The starting design was a nanobody (VHH) that sat across several strands and adjoining loops of its target, a WGR domain-containing protein from a Deltaproteobacteria bacterium. All structures and outcomes here came from computational predictions assessed at the interface, and none was measured.

Target sequence: MSLFGSERIGHEKNSPTTSLKANSPKGAFYNLAIVQIRDGYLLRKESGAGERVLYREAWFKESYEEANRLYCRILKEKTNPKRKSPRKYSIISQHSHITGCGL

Starting nanobody, numbered sequentially rather than by an antibody scheme: DVQLQESGGGSVQAGGSLTLSCTASGLNLRLYEVGWYRQAPGKERELIATILIDGIPAYKDSVQGRFIITRDNTGDNTKSTVTLQMNRLKPEDTAVYYCNTLGINRDSDTWGQGTRVTVSS

Predicted structure:
């Protein structure tokens, strides 16, 4: 459960989340989530190695459809076996199958 | 009784910069996800920038790359300020700017008076 002061945002069971891990010695990971807020949606990303989060980003979208499109694009890019990066990510868990990414 | 207070607005020429500040009484902004909104004449109020408790920002596409939202948690733990740095301002950015919290389960809807920004060609 995330603590967001006295107001709760993005704590619904149907919110999509995906965790990815790479085949790297340091255990590179990439977590992605869509979180609802009062005026739309935040797509949240965090990535790092082992237990350490090194990078965080968020994107604001007015509609779920826009947030889901970006979510799916990122997942396709990170799981593409032909991507140029040496880090090849695999999905290790996914919460909520309503993402509609076609993966 | 929560009161939001916006400041830092003014008139600038296109291409200029302004810094807006947001404070609150009746709650500690450090504990909340905060957003900046704007309302142009004849239009609906729109959310343009957000900052999470952990300091991660997100932006509406129309301001991405030009506006920077930050929070200052370095002072007294009873005071917190959320700031919007607006760069490369365009006439389309002319609006009254407001800050507020982002929760979806709100018991009341309280807004400050806002701070007016006018960008002239």
């Amino acid at each position: 459960m995330s603590l967001f002061g006295s107001e709760r945002i993005g704590h619904e069971k149907n919110s999509p989340t995906t965790s990815l891990k790479a085949n790297s010695p340091k255990g590179a990971f990439y977590n992605l989530a869509i979180v609802q807020i009062r005026d739309g949606y935040l797509l949240r990303k965090e990535s790092g190695a082992g237990e350490r989060v090194l990078y965080r980003e968020a994107w604001f979208k007015e509609s779920y459809e826009e947030a889901n499109r970006l979510y799916c694009r990122i997942l396709k890019e990170k799981t593409n076996p032909k991507r140029k990066s040496p880090r090849k990510y695999s999905i290790i868990s996914q919460h909520s199958h309503i993402t509609g990414c076609g993966l | 009784d929560v009161q939001l207070q916006e400041s830092g607005g003014g008139s600038v020429q296109a291409g200029g910069s302004l810094t807006l500040s947001c404070t609150a009484s009746g709650l500690n902004l450090r504990l909340y996800e905060v957003g900046w909104y704007r309302q142009a004449p004849g239009k609906e109020r729109e959310l343009i920038a957000t900052i999470l408790i952990d300091g991660i920002p997100a932006y509406k596409d129309s301001v991405q790359g030009r506006f920077i939202i930050t929070r200052d948690n370095t002072g007294d733990n009873t005071k917190s300020t959320v700031t919007l740095q607006m760069n490369r301002l365009k006439p389309e950015d002319t609006a009254v700017y407001y800050c507020n919290t982002l929760g979806i389960n709100r018991d009341s809807d309280t807004w400050g008076q806002g701070t007016r920004v006018t960008v002239s060609s």

CDR3 gathered around target I37 and R38, with binder T101 and L102 making backbone hydrogen bonds to R38 and D109 adding a salt bridge. CDR2 lay over target R44 and the strand from R56 to F60, while E33 in CDR1 rested on target F4 and I9. Framework residues Y37, L47 and K60 together covered target D39, F60 and E62.

The first candidate, N105D, left predicted binding unchanged. Neither asparagine nor aspartate at this CDR3 position kept hold of the target, so the added charge had no steady partner. The substitution was not kept.

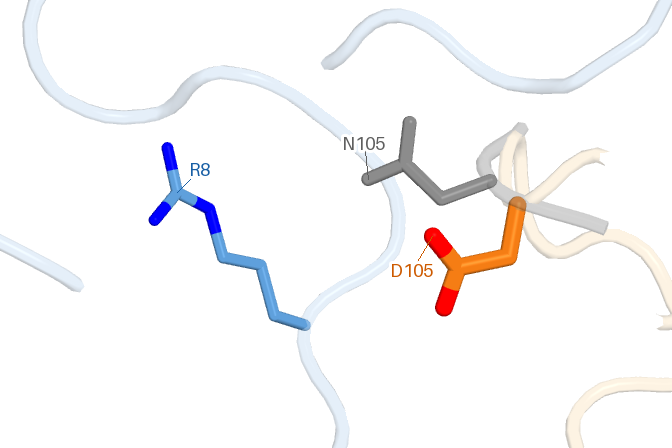
Binder N105D near target R8, with the old side chain in gray, the new one in orange and target residues in blue. Each close-up shows one of several predicted models, with close polar atoms joined by dashes; the discussion ignores those that don't recur across predictions.

G103T also made no real difference to predicted binding. The CDR3 glycine had grazed target R8, I9 and R38, and threonine grazed only R38, so the larger residue fitted without adding useful packing.

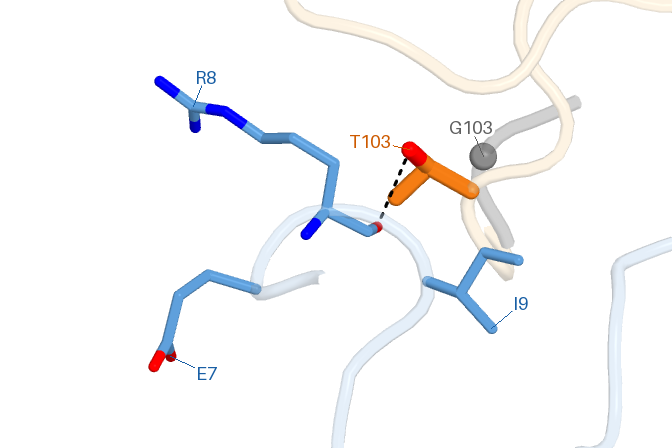
G103T beside target E7, R8 and I9.

T50Q+I56Y brought a large predicted loss. In CDR2, T50 had brushed target I37 and L42, and I56 had lain against target R56, E57 and A58. Both replacements were bigger and may have crowded the interface, but the complex could not be modelled reliably enough to tell.

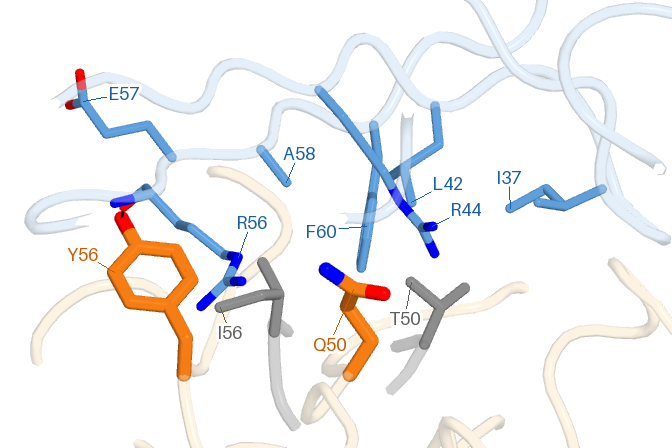
T50Q+I56Y among target I37, L42, R44, R56, E57, A58 and F60.

With L31G in CDR1, predicted binding stayed about level. Leucine had made no lasting contact and glycine only skimmed target G5 and E7, suggesting that this side chain contributed little.

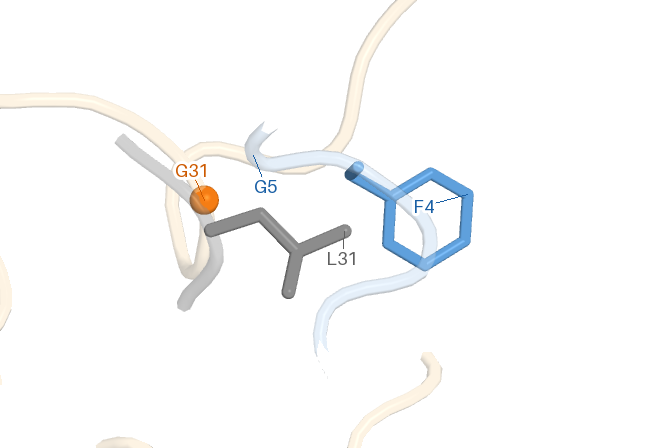
L31G near target F4 and G5.

L52F+D109K was predicted to bind about as well as the start. The larger phenylalanine extended packing from target R44 to L42 and A58 as well. Reversing the charge at binder position 109 removed its salt bridge with target R38, but binder S108 gained a hydrogen bond to that arginine, and the positive charge of binder R106 was no longer close to it. These effects may have cancelled out.

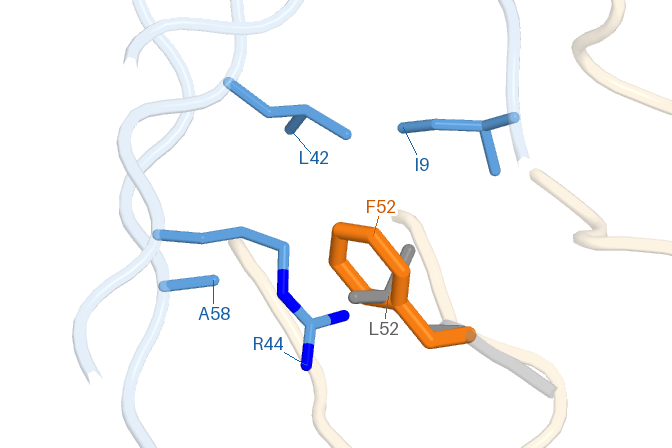
L52F with target I9, L42, R44 and A58.

D109G reduced predicted binding. The salt bridge with target R38 disappeared and the nanobody shifted, although the like-charge approach of binder R106 was again relieved. Losing the bridge plausibly mattered here because the previous candidate's added contacts were absent, though glycine's flexibility could also have contributed.

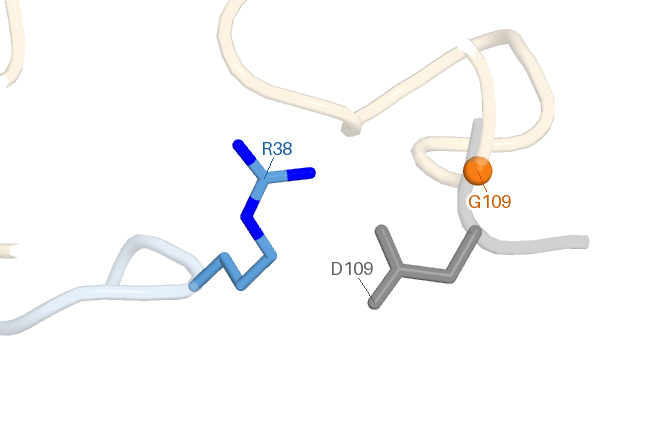
D109G next to target R38.

T101I+D109K was predicted to bind far more weakly. Both original residues had held target R38, through a backbone hydrogen bond and a salt bridge respectively, and the variant had no dependable placement. D109K had been tolerated beside L52F, which cast suspicion on T101I or the pairing without isolating either.

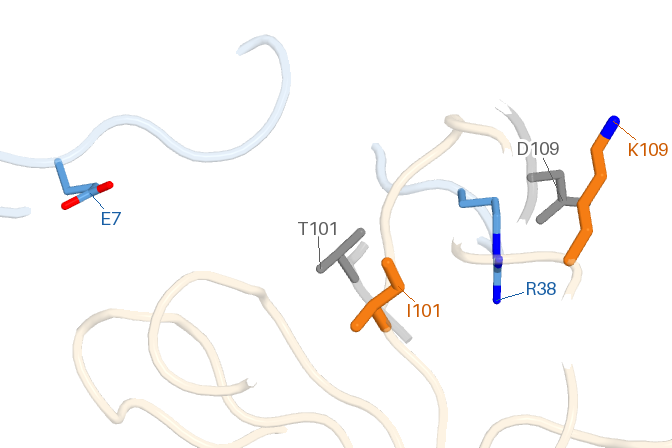
T101I+D109K near target E7 and R38.

For I56L+G103P, predicted binding fell sharply. Leucine changed the branching of the side chain lying on target R56, E57 and A58, while proline restricted the CDR3 backbone near target R38. Either might have spoiled the fit, but no trustworthy arrangement emerged to show how. The start remained the best design so far.

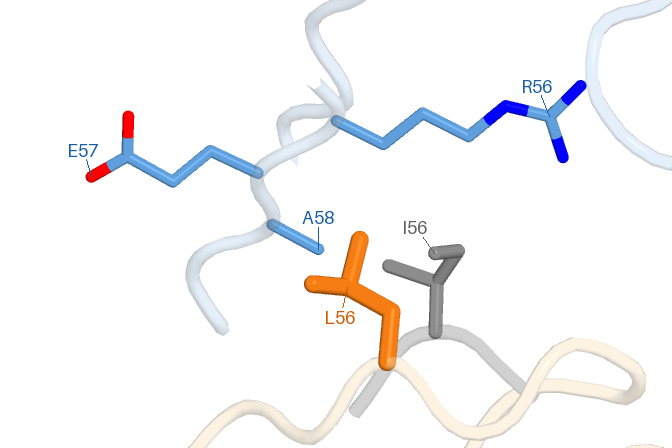
I56L against target R56, E57 and A58.

L102I improved predicted binding and was carried forward. Like leucine, isoleucine leaned on target I37 and shared a backbone-to-backbone hydrogen bond with target R38. The nanobody shifted, however, bringing binder I104 onto target V35 and separating the charges of binder R106 and target R38. Beta-branched residues favor an extended backbone, which may have suited this strand-like pairing.

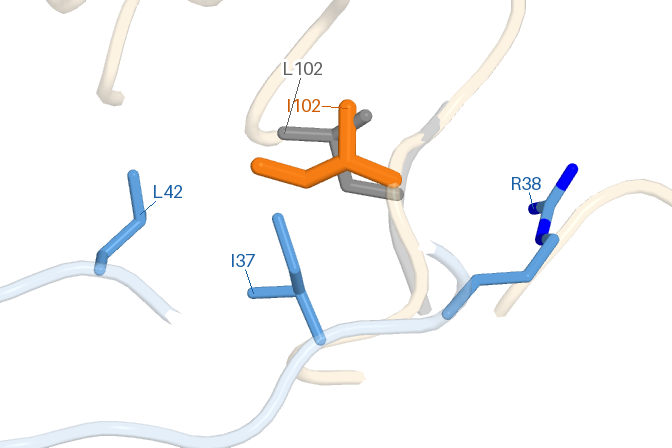
L102I with target I37, R38 and L42.

Adding L52A+D107P gave a predicted gain, making L52A+L102I+D107P the best design so far. Alanine gave up most of the packing on target R44, and proline removed a salt bridge that binder D107 had made with target R38 in the L102I design. As the nanobody resettled, its I104 traded target V35 for Q36 and gained a backbone hydrogen bond to R38, while its T101 lost one. Binder I56 left target A58, and binder R106 approached R38 again. A smaller CDR2 residue and a stiffer CDR3 may have allowed better seating, but the contacts did not clearly explain the gain, and neither substitution was tried alone.

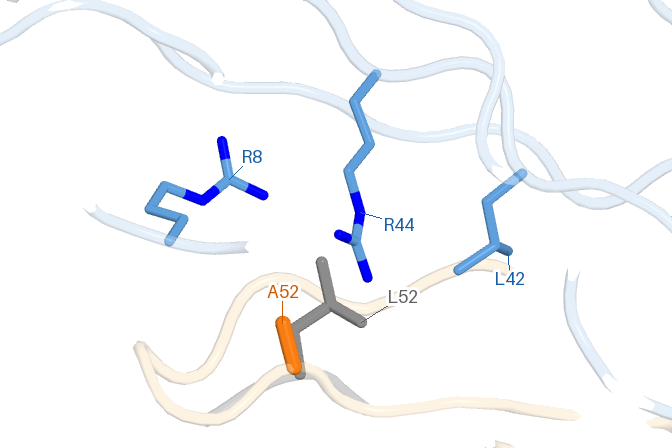
L52A near target R8, L42 and R44.

On this new background, E33D+N105D produced neither a predicted gain nor a loss. Binder E33 by then formed a salt bridge with target R44, which the shorter aspartate scarcely reached, and position 105 lost a faint touch on target R38. Both contacts appeared dispensable.

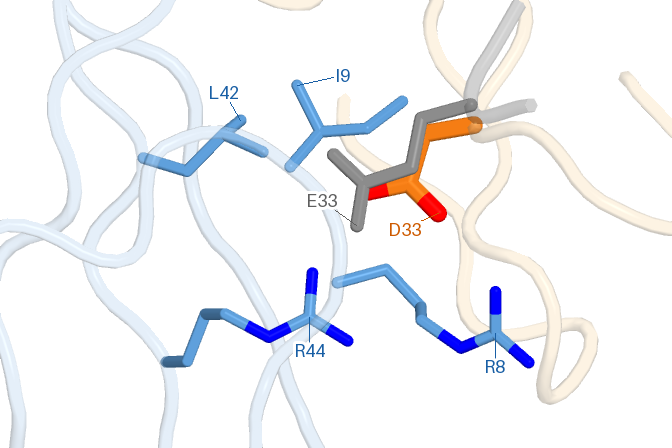
E33D among target R8, I9, L42 and R44.

N105D alone likewise left predicted binding unchanged. Its glancing contact with target R38 vanished, and the aspartate found no steady partner despite that nearby positive charge.

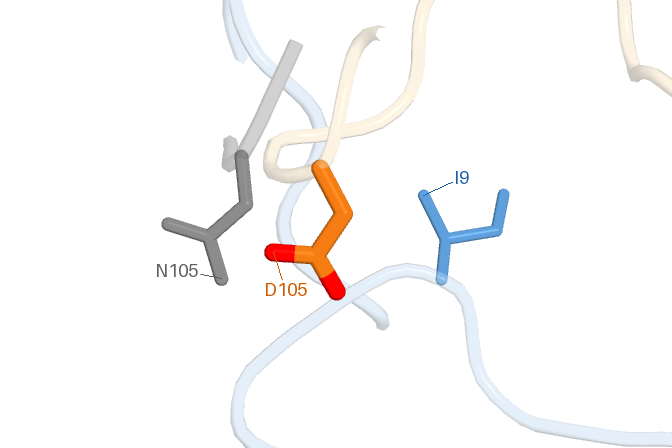
N105D near target I9.

Predicted binding held steady with G103S. Serine, like glycine, only brushed target R38. Neighboring binder I104 lost its backbone hydrogen bond to that arginine, so this bond did not seem essential.

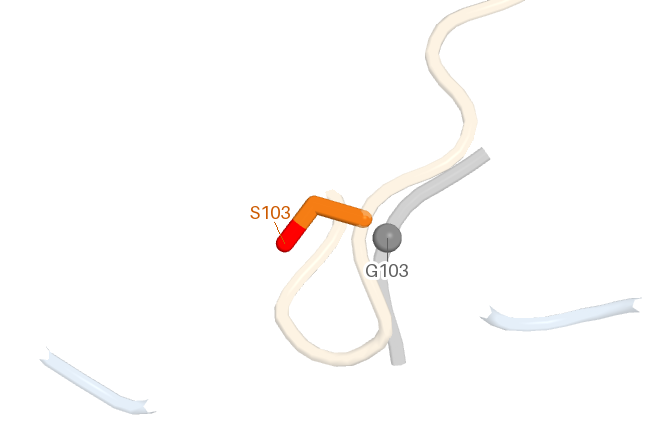
G103S, with no target residue near enough to be drawn.

I56V was predicted to bind about as tightly as the best design so far. Valine is one carbon smaller but similarly branched, and it preserved the packing against target R56 and E57.

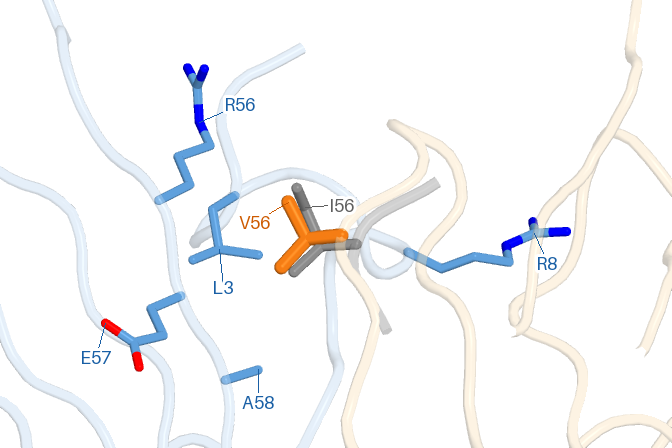
I56V with target L3, R8, R56, E57 and A58.

E33D+S108P had no appreciable effect on predicted binding. The salt bridge to target R44 was lost, as was the backbone hydrogen bond from binder I104 to target R38. Position 108 stayed out of steady contact as either serine or proline.

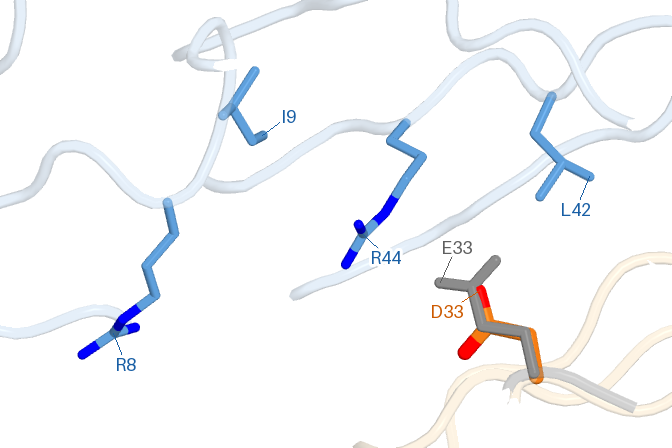
E33D beside target R8, I9, L42 and R44.

The prediction for E33D+I104V was also neutral. Aspartate again fell short of target R44, while valine reproduced isoleucine's packing on target Q36 and I37 and its backbone hydrogen bond to R38. None of these neutral substitutions was carried forward.

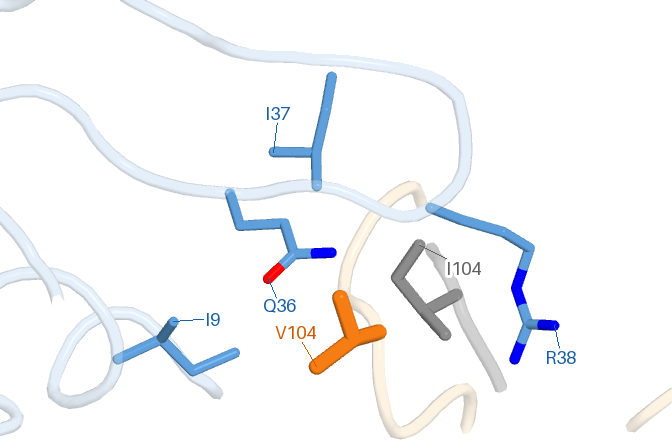
I104V with target I9, Q36, I37 and R38.

T50S+I104M was predicted to bind more weakly. Serine lost threonine's light contact with target I37 but still grazed L42, and methionine kept isoleucine's contacts while spreading onto target R38. The contacts offered no clear explanation, although both substitutions removed a beta branch and may have loosened the local structure.

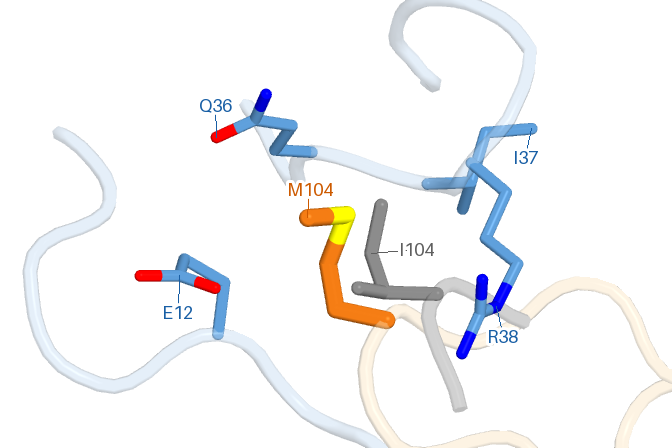
I104M near target E12, Q36, I37 and R38.

I56Y on its own led to a predicted loss. Tyrosine stayed on target R56 but exchanged E57 for R44 and A58. Since valine had been tolerated, this spot on the strand seemed to suit a compact aliphatic group better than a long aromatic one.

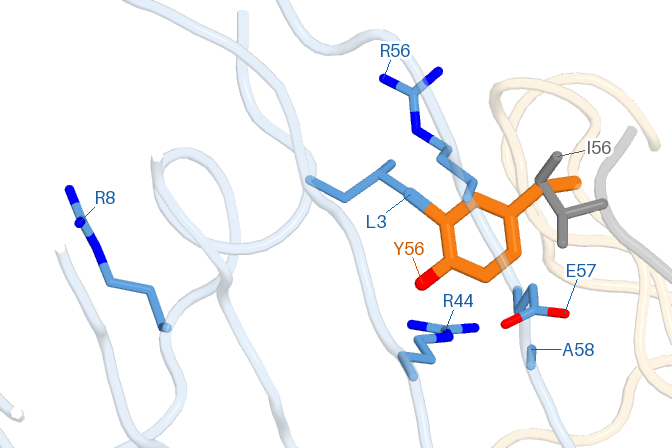
I56Y among target R44, R56, E57 and A58.

I56Q+I102W greatly reduced predicted binding, and the nanobody could not be placed with confidence. A polar side chain replaced the one lying on target R56 and E57, and a bulky ring replaced the one on target I37, beside the backbone pairing with R38. Either could have been responsible.

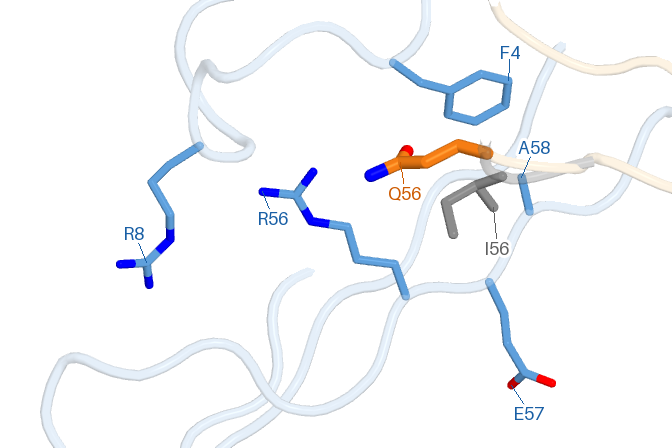
I56Q with target F4, R8, R56, E57 and A58.

The best design overall was L52A+L102I+D107P. It was predicted to bind far more tightly than the start, with moderate confidence in its modelled interface.

Final sequence: DVQLQESGGGSVQAGGSLTLSCTASGLNLRLYEVGWYRQAPGKERELIATIAIDGIPAYKDSVQGRFIITRDNTGDNTKSTVTLQMNRLKPEDTAVYYCNTIGINRPSDTWGQGTRVTVSS

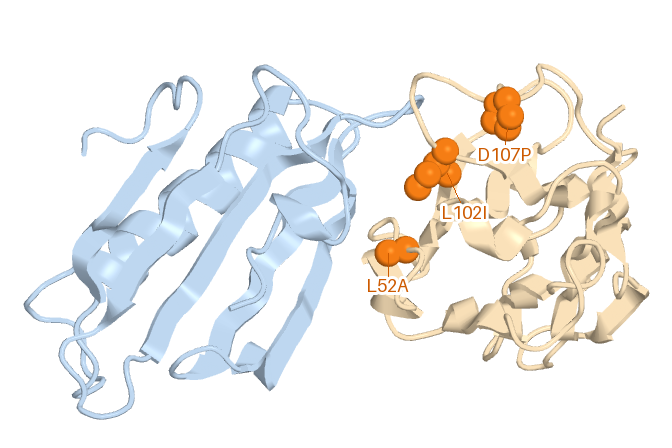
The final complex, with the target in pale blue, the binder in pale orange and side chains differing from the start as orange spheres.

Against this target, the predictions favored a CDR3 laid along target Q36, I37 and R38, with compact, beta-branched hydrophobic residues: isoleucine at binder position 102 and isoleucine or valine at 104. They favored the same kind of side chain at binder position 56, against target R56 and E57, and alanine at 52 together with proline at 107. Binder Y37, L47, A58 and K60 carried the patch around target D39, F60 and E62, and binder D54 paired with target R56, though none of these was varied.

Binder positions 31, 33, 105 and 108 tolerated the substitutions tried, and 103 accepted small polar residues. The predictions argued against tyrosine at 56, and against glycine at 109 while that position bridged to target R38. Glutamine or serine at 50, leucine or glutamine at 56, isoleucine at 101, tryptophan at 102, proline at 103 and methionine at 104 also warranted caution, although each was disfavored only as part of a pair.